# Tuning a nanobody against a HigA antidote protein

The starting design is this nanobody: EVQLVESGGGLVQPGGSLRLSCAASGFYFRVYNMYWVRQAPGKGLEWVSEISRGRGTTKYPQSVRGRFTISRDNAKNTLYLQMNSLRPEDTAVYYCAKENPYDYGRPVLVDSLVRGQGTLVTVSS

Its target is a HigA-family addiction module antidote protein from Pseudomonadota: MSGSRTTTEDDGLLDNVHPGAILREDFLIGSDVPLEEVATGAGIARERLEALLACSAPVDANTDLRLARYFGISEGFFLGLQIDFDLEEERRAHGDELARIARRAA

Co-folded model of the target and the binder:
């Protein structure tokens, strides 16, 4: 593993990025496609799609696979964004507790 | 839509250093893996550095390891490449490149990356 050092200092101070923001900003913004067409095409209930775009529901594996098929992207892309979001939420909420966990000796 | 604008290239002597910059816009910069790739005269594209989204883990091929350092400033949507101990074989057009979500989880296909116009680096006496 090369490049052993993190090189972004301010990233932890920015708002955490929910996968719904990426779906909205990078996949749907500027599109003329109605949300009903996206929901039908991806096979995702309209209410669930709206909750994802509002950043109030998580991406699960089922949703990831449907979005991947619909947008023609790799499986796991959105689920990976969810993992990053969840880990950062936990670091922000429980950082002091996590910092007290000692590394297991090899 | 997606724009990547490289700068900082130029003529430098062997052993010298240069710092390249890439201004990114039109996408949510900090959630994508970012890359530097280069193309030497008459050659194909070669991957020369990667920095991950999130924690910013970096990777390099052996040809540049220890000499090149990729970094990013997510608040300024800017990617950097610090190049030290430059050699004549580093002469190339250097491109900033954005992860293609179609390629997520696969070996990087450098030809399919979204990239800018490039900045020329010439290493010569």
């Amino acid at each position: 593993m090369s490049g052993s050092r993190t090189t972004t200092e301010d990233d932890g101070l920015l708002d955490n990025v929910h996968p719904g923001a990426i779906l909205r900003e990078d996949f749907l913004i500027g599109s003329d496609v109605p949300l009903e067409e996206v929901a039908t095409g991806a096979g995702i209930a309209r209410e669930r799609l709206e909750a994802l775009l509002a950043c109030s529901a998580p991406v699960d594996a089922n949703t990831d696979l449907r979005l991947a098929r619909y947008f023609g992207i790799s499986e796991g892309f959105f689920l990976g964004l969810q993992i990053d979001f969840d880990l950062e939420e936990e670091r922000r909420a429980h950082g002091d507790e996590l910092a007290r966990i000692a590394r297991r000796a090899a | 839509e997606v724009q990547l604008v490289e700068s900082g290239g130029g003529l430098v002597q062997p052993g010298g250093s240069l710092r390249l910059s890439c201004a990114a816009s039109g996408f949510y910069f900090r959630v994508y893996n970012m890359y530097w790739v280069r193309q030497a005269p008459g050659k194909g594209l070669e991957w020369v550095s990667e920095i991950s989204r999130g924690r910013g883990t970096t990777k390099y091929p052996q040809s540049v390891r220890g000499r090149f350092t990729i970094s990013r400033d997510n608040a300024k949507n800017t990617l950097y490449l610090q190049m030290n101990s430059l050699r004549p074989e580093d002469t190339a057009v250097y491109y900033c490149a954005k992860e293609n979500p179609y390629d997520y989880g696969r070996p990087v296909l450098v030809d399919s990356l979204v990239r800018g116009q490039g900045t020329l680096v010439t290493v010569s006496s």

All structures and binding outcomes here are computed predictions, not measurements. Residues are numbered sequentially along each chain, without an antibody scheme.

The binder's first loop, CDR1, lays Tyr28, Arg30, Val31 and Tyr32 across a target patch including Val17, Ile22 and Asp26. CDR2 reaches target Leu81 and Asp84, while CDR3 runs alongside target Ser74 and Phe77. Each candidate is compared with the baseline, the best design so far.

## Y32N and G56R

Problem: What follows from asparagine at binder position 32 and arginine at 56?

Solution: Y32N with G56R is predicted to impair binding. Tyr32 hydrogen-bonds to target Asp26 and packs against it and Phe77, while Gly56 has no steady contact. The candidate cannot be placed confidently. Losing the ring may matter, but neither swap is isolated.

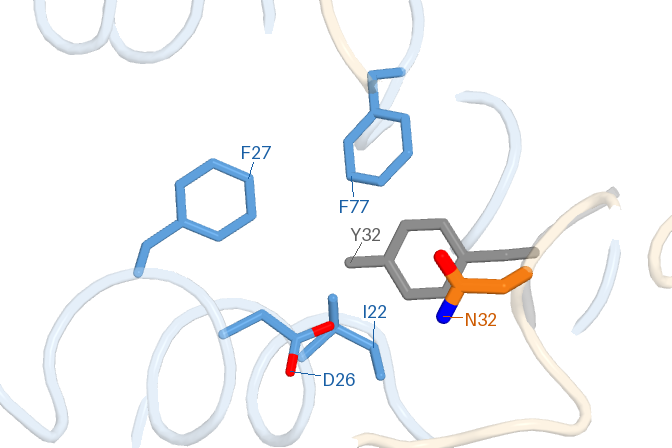
Y32N is shown with the old side chain gray, the new one orange, and target Ile22, Asp26, Phe27 and Phe77 blue. Only one of the repeated predictions is pictured each time, with dashes for its possible hydrogen bonds; the text counts only contacts that most of the models share.

## R53L

Problem: How does leucine fare in place of CDR2's Arg53?

Solution: Predicted affinity decreases with R53L. Arg53 rests against target Leu81 and forms a salt bridge with Asp84. No reliable pose emerges, but leucine cannot pair with a carboxylate, which plausibly explains the loss.

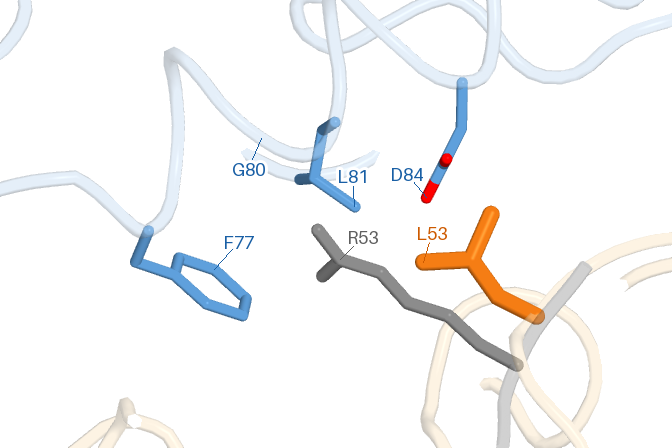
R53L is shown with target Leu81 and Asp84.

## Y32H

Problem: What does histidine do at binder position 32?

Solution: Y32H makes a poorer predicted binder, with an uncertain pose. Histidine is aromatic and can hydrogen-bond, but it may be too short to engage both target Asp26 and Phe77 as tyrosine does.

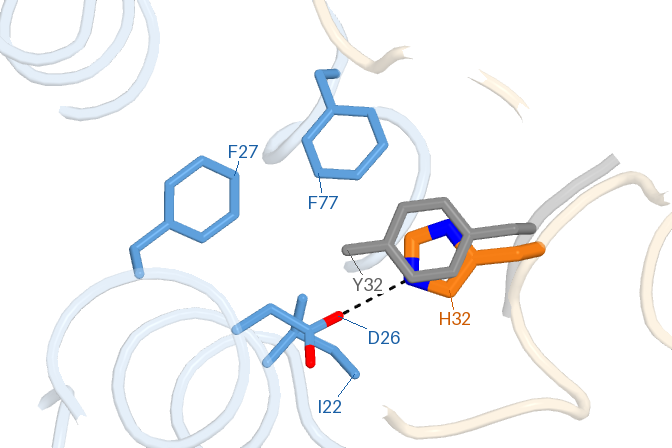
Y32H appears beside target Asp26 and Phe77.

## R30N and E99D

Problem: What happens when binder Arg30 and Glu99 both shorten?

Solution: R30N with E99D is a predicted loss. Arg30 lies against target Leu14 and Val17 and hydrogen-bonds to the Asp15 backbone, whereas Glu99 in CDR3 only grazes target Phe77. Asparagine may lack the necessary reach, though paired swaps and an unresolved pose leave the cause open.

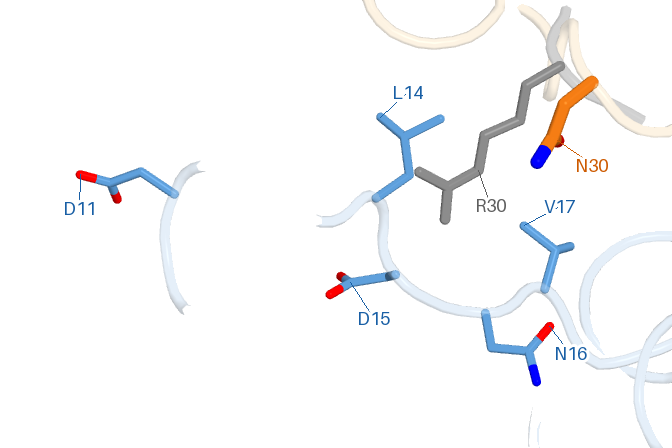
R30N is drawn with target Leu14, Asp15 and Val17.

## R30Y and E99Y

Problem: How do tyrosines fare at those same positions?

Solution: With R30Y and E99Y, the nanobody is less likely to bind, by the model. Its placement is unreliable. A rigid ring may not reproduce Arg30's hold on target Leu14, Asp15 and Val17, or added bulk at 99 may disturb CDR3.

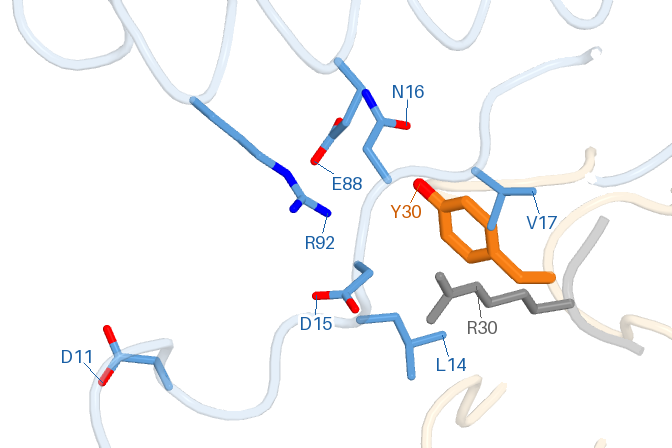
R30Y appears with target Leu14, Asp15, Val17, Glu88 and Arg92.

## Y104D

Problem: What comes of trading CDR3's Tyr104 for aspartate?

Solution: Y104D leaves predicted affinity about the same. Asp104 keeps the backbone hydrogen bond to target Ser74 but gives up the ring's packing on Gly76 and Phe77. As the pose shifts, binder Tyr102 gains contact with target Phe27, while backbone hydrogen bonds from binder Tyr28 to target Asp26 and binder Tyr102 to target Ser74 disappear. The ring seems dispensable, but the swap is not kept.

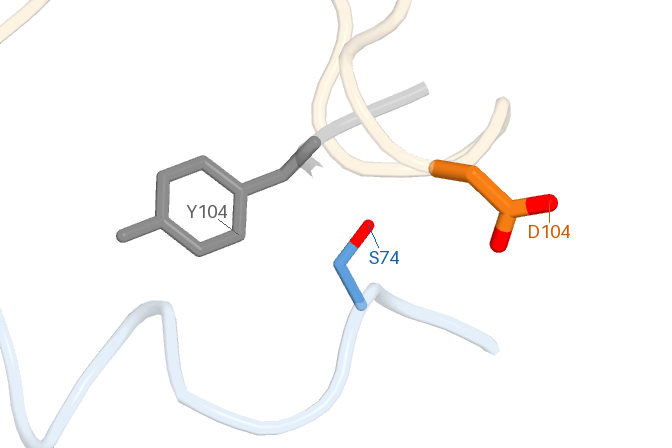
Y104D is shown near target Ser74, with the old binder laid onto the new pose.

## R30W and K59I

Problem: What is the effect of tryptophan at binder position 30 and isoleucine at 59?

Solution: R30W with K59I lowers predicted affinity, and no dependable pose results. Lys59 in CDR2 has no steady target contact, so suspicion falls on losing Arg30's bond to the target's Asp15 backbone, although either swap could contribute.

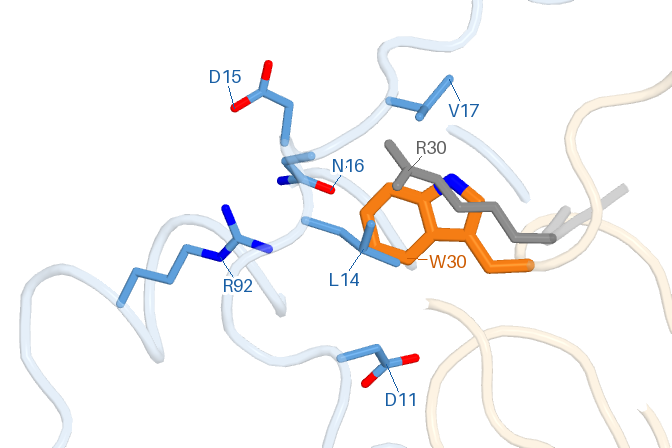
R30W is drawn with target Leu14, Asp15, Val17 and Arg92.

## G56Q and E99I

Problem: How does the binder respond to glutamine at 56 and isoleucine at 99?

Solution: G56Q and E99I together are predicted to impair binding. Gly56 has no stable contact, Glu99 merely brushes target Phe77, and the new pose is uncertain. The contacts do not explain this result.

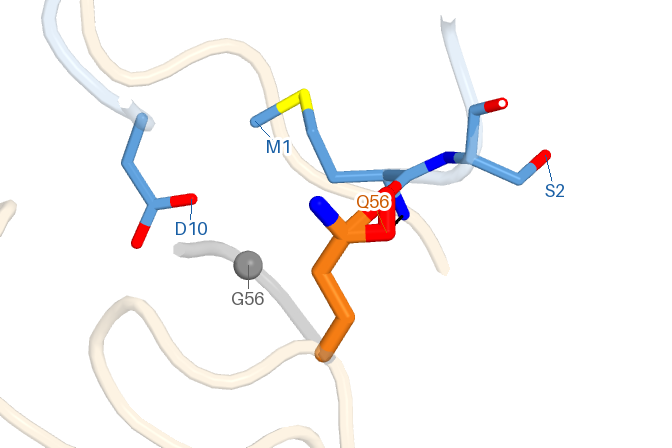
G56Q appears with target Met1, Ser2 and Asp10.

## V31A

Problem: With the starting design still the baseline, what does trimming CDR1's Val31 do?

Solution: V31A is predicted to improve binding and enters the baseline. Valine touches target Val17, Ile22 and Leu81, while alanine touches only Ile22. Elsewhere, binder Arg55 gains packing against target Arg91. A smaller side chain may let CDR1 settle more comfortably against this hydrophobic patch.

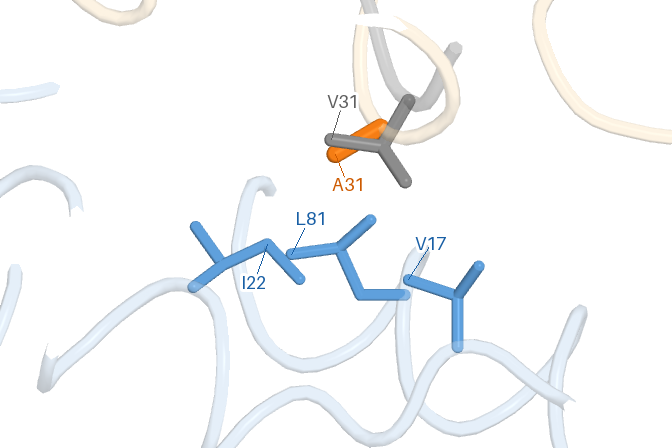
V31A is shown with target Val17, Ile22 and Leu81.

## Y32F and L109T

Problem: What if binder Tyr32 loses its hydroxyl and Leu109 becomes threonine?

Solution: Y32F with L109T gives a poorer predicted binder. Phe32 still packs against target Asp26 and Phe77 but loses the hydrogen bond to Asp26. Binder position 109 has no steady contact either way. A backbone hydrogen bond forms between binder Gly56 and target Thr7, and another is lost between binder Asp103 and target Ser74. The missing hydroxyl is a likely cause, though not tested alone.

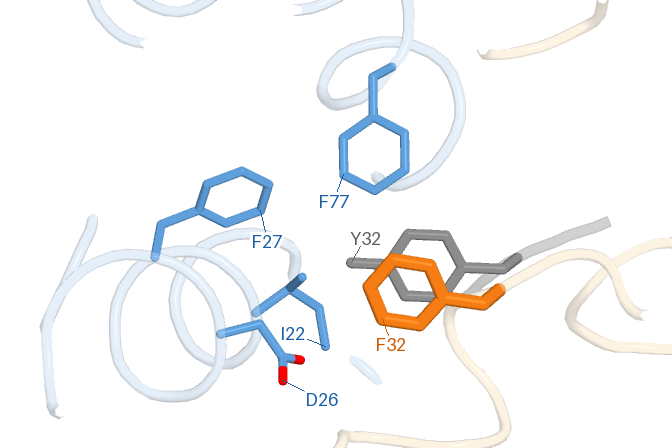
Y32F appears beside target Asp26 and Phe77.

## Y32L

Problem: How does leucine fare at binder position 32?

Solution: Y32L brings a large predicted loss, with no trustworthy pose. Leucine offers neither a hydroxyl for target Asp26 nor a ring for Phe77. Together with the asparagine, histidine and phenylalanine candidates, this suggests the site favors tyrosine's combination of length, ring and hydroxyl.

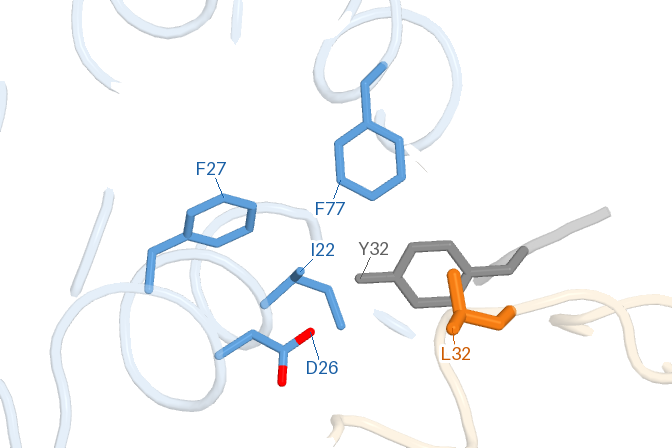
Y32L is drawn with target Asp26 and Phe77.

## A31V and S112D

Problem: What follows from restoring binder Val31 while placing aspartate at 112 in CDR3?

Solution: Predicted affinity decreases with A31V and S112D. Valine regains target Val17 and Leu81, and position 112 has no steady contact before or after. The pose shifts: binder Tyr28 loses its packing on target Ala21 and its backbone bond to Asp26, and binder Arg30 leaves target Val17. Valine may crowd its neighbors, although S112D could contribute.

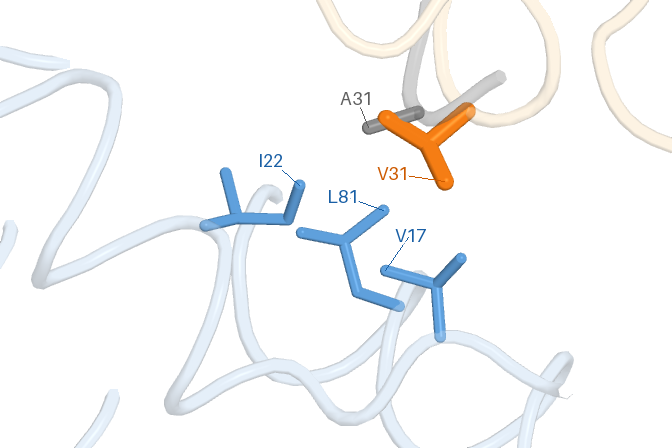
A31V is shown with target Val17, Ile22 and Leu81.

## Y28R

Problem: What does arginine do in place of CDR1's Tyr28?

Solution: Y28R makes binding less likely, by the model. Tyr28 covers target Val17, Ala21, Ile22 and Glu25 and has a backbone bond to Asp26. Of these, Arg28 keeps only Ile22 and Glu25, forming a salt bridge with Glu25 but approaching the target's positive Arg24. Binder Arg53 gains a hydrogen bond to the target's Phe77 backbone. Lost packing and repulsion apparently outweigh the new bonds.

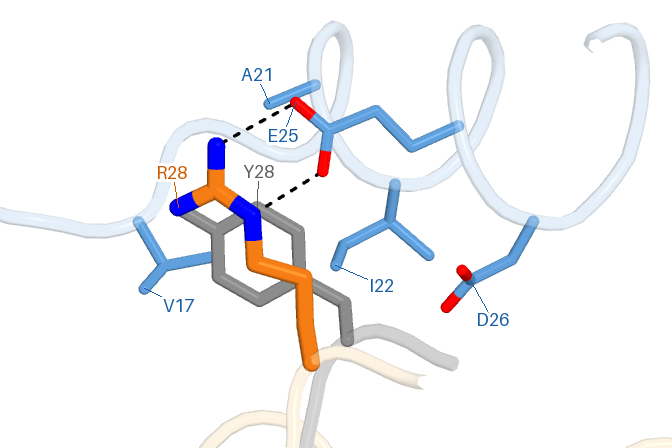
Y28R appears with target Val17, Ala21, Ile22 and Glu25.

## E99W and P101W

Problem: How does CDR3 respond to tryptophans at 99 and 101?

Solution: E99W with P101W is predicted to impair binding severely. Glu99 hardly meets the target, but Pro101 nestles against target Phe27, Ile73 and Phe77 and bonds backbone to backbone with Ser74. The candidate has no convincing placement. The bulky rings may not fit, and removing proline may loosen the loop.

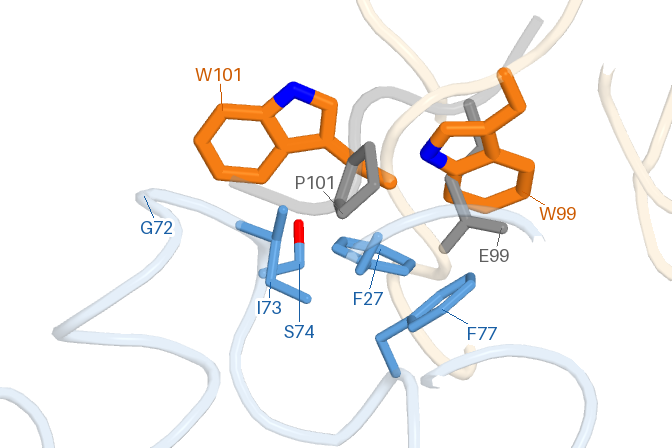
P101W and E99W are drawn with target Phe27, Ile73, Ser74 and Phe77.

## V108P and S112D

Problem: What comes of proline at 108 and aspartate at 112 in CDR3?

Solution: Predicted affinity increases with V108P and S112D, and both join V31A in the baseline. Neither position steadily touches the target before or after. Binder Tyr102 loses contact with target Gly72, and binder Tyr102 and Tyr104 lose their backbone bonds to target Ser74. These contacts do not explain the gain, though proline might stabilize a useful loop shape.

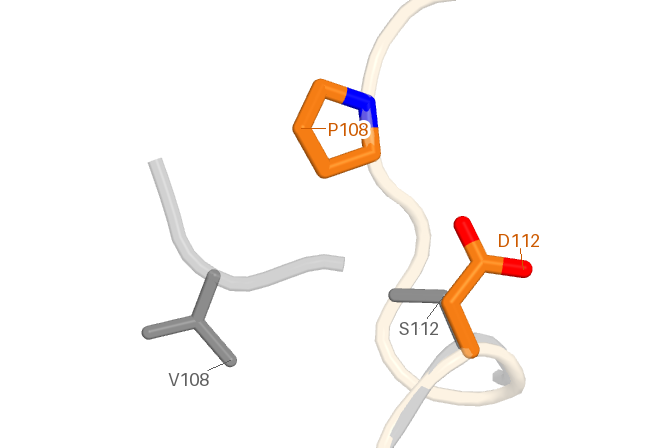
V108P and S112D are shown with the old binder laid onto the new pose and no target residue close enough to draw.

## N33D and L109T

Problem: What is the effect of aspartate at 33 in CDR1 and threonine at 109 in CDR3?

Solution: N33D with L109T yields a better predicted binder, and both swaps are kept. Neither position has a steady target contact in either form, so the effect is presumably indirect. L109T also accompanies Y32F in a predicted loss, and neither swap here can be credited alone.

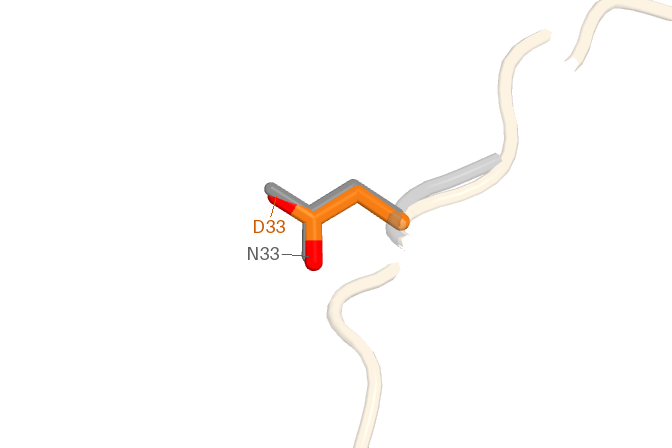
N33D is shown with no target residue close enough to draw.

## The final design

The best design carries V31A, N33D, V108P, L109T and S112D. It is a far better predicted binder than the start, with a confidently modelled interface.

Its sequence is: EVQLVESGGGLVQPGGSLRLSCAASGFYFRAYDMYWVRQAPGKGLEWVSEISRGRGTTKYPQSVRGRFTISRDNAKNTLYLQMNSLRPEDTAVYYCAKENPYDYGRPPTVDDLVRGQGTLVTVSS

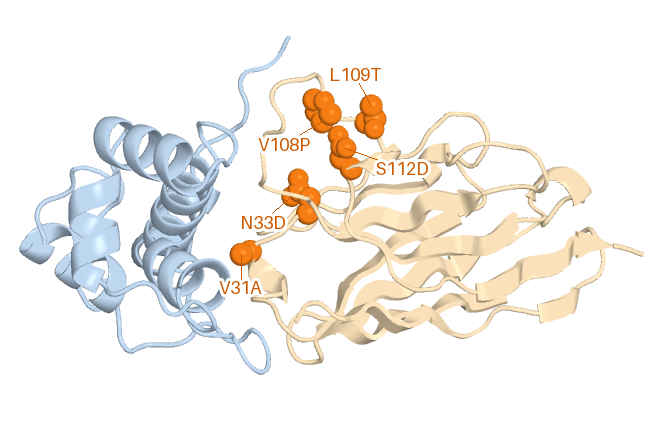
The final complex shows the target pale blue, the binder pale orange and side chains that differ from the start as orange spheres.

## What this target wants from a binder

In CDR1, the predictions favor tyrosine at 28, spread over target Val17, Ala21, Ile22 and Glu25, and a long, flexible arginine at 30, reaching the target's Asp15 backbone. They prefer a small alanine at 31 against target Ile22, and tyrosine at 32, with a hydroxyl for target Asp26 and a ring for Phe77.

In CDR2, they favor a positive Arg53 opposite target Asp84. In CDR3, compact Pro101 meets target Ser74 and Phe77, aromatic Tyr102 lies against target Phe27 and Ile73, and Asp103 bonds backbone to backbone with target Gly72. The ring at binder position 104 appears optional.

The predictions discourage replacing binder Tyr32, putting arginine at 28 or leucine at 53, and loading 99 and 101 with tryptophan. Every candidate altering binder Arg30, Gly56 or Glu99 is also a predicted loss, though always with a second swap. Away from direct contact, the model favors Pro108 with Asp112 and Asp33 with Thr109, so binder loop positions outside the interface deserve attention too.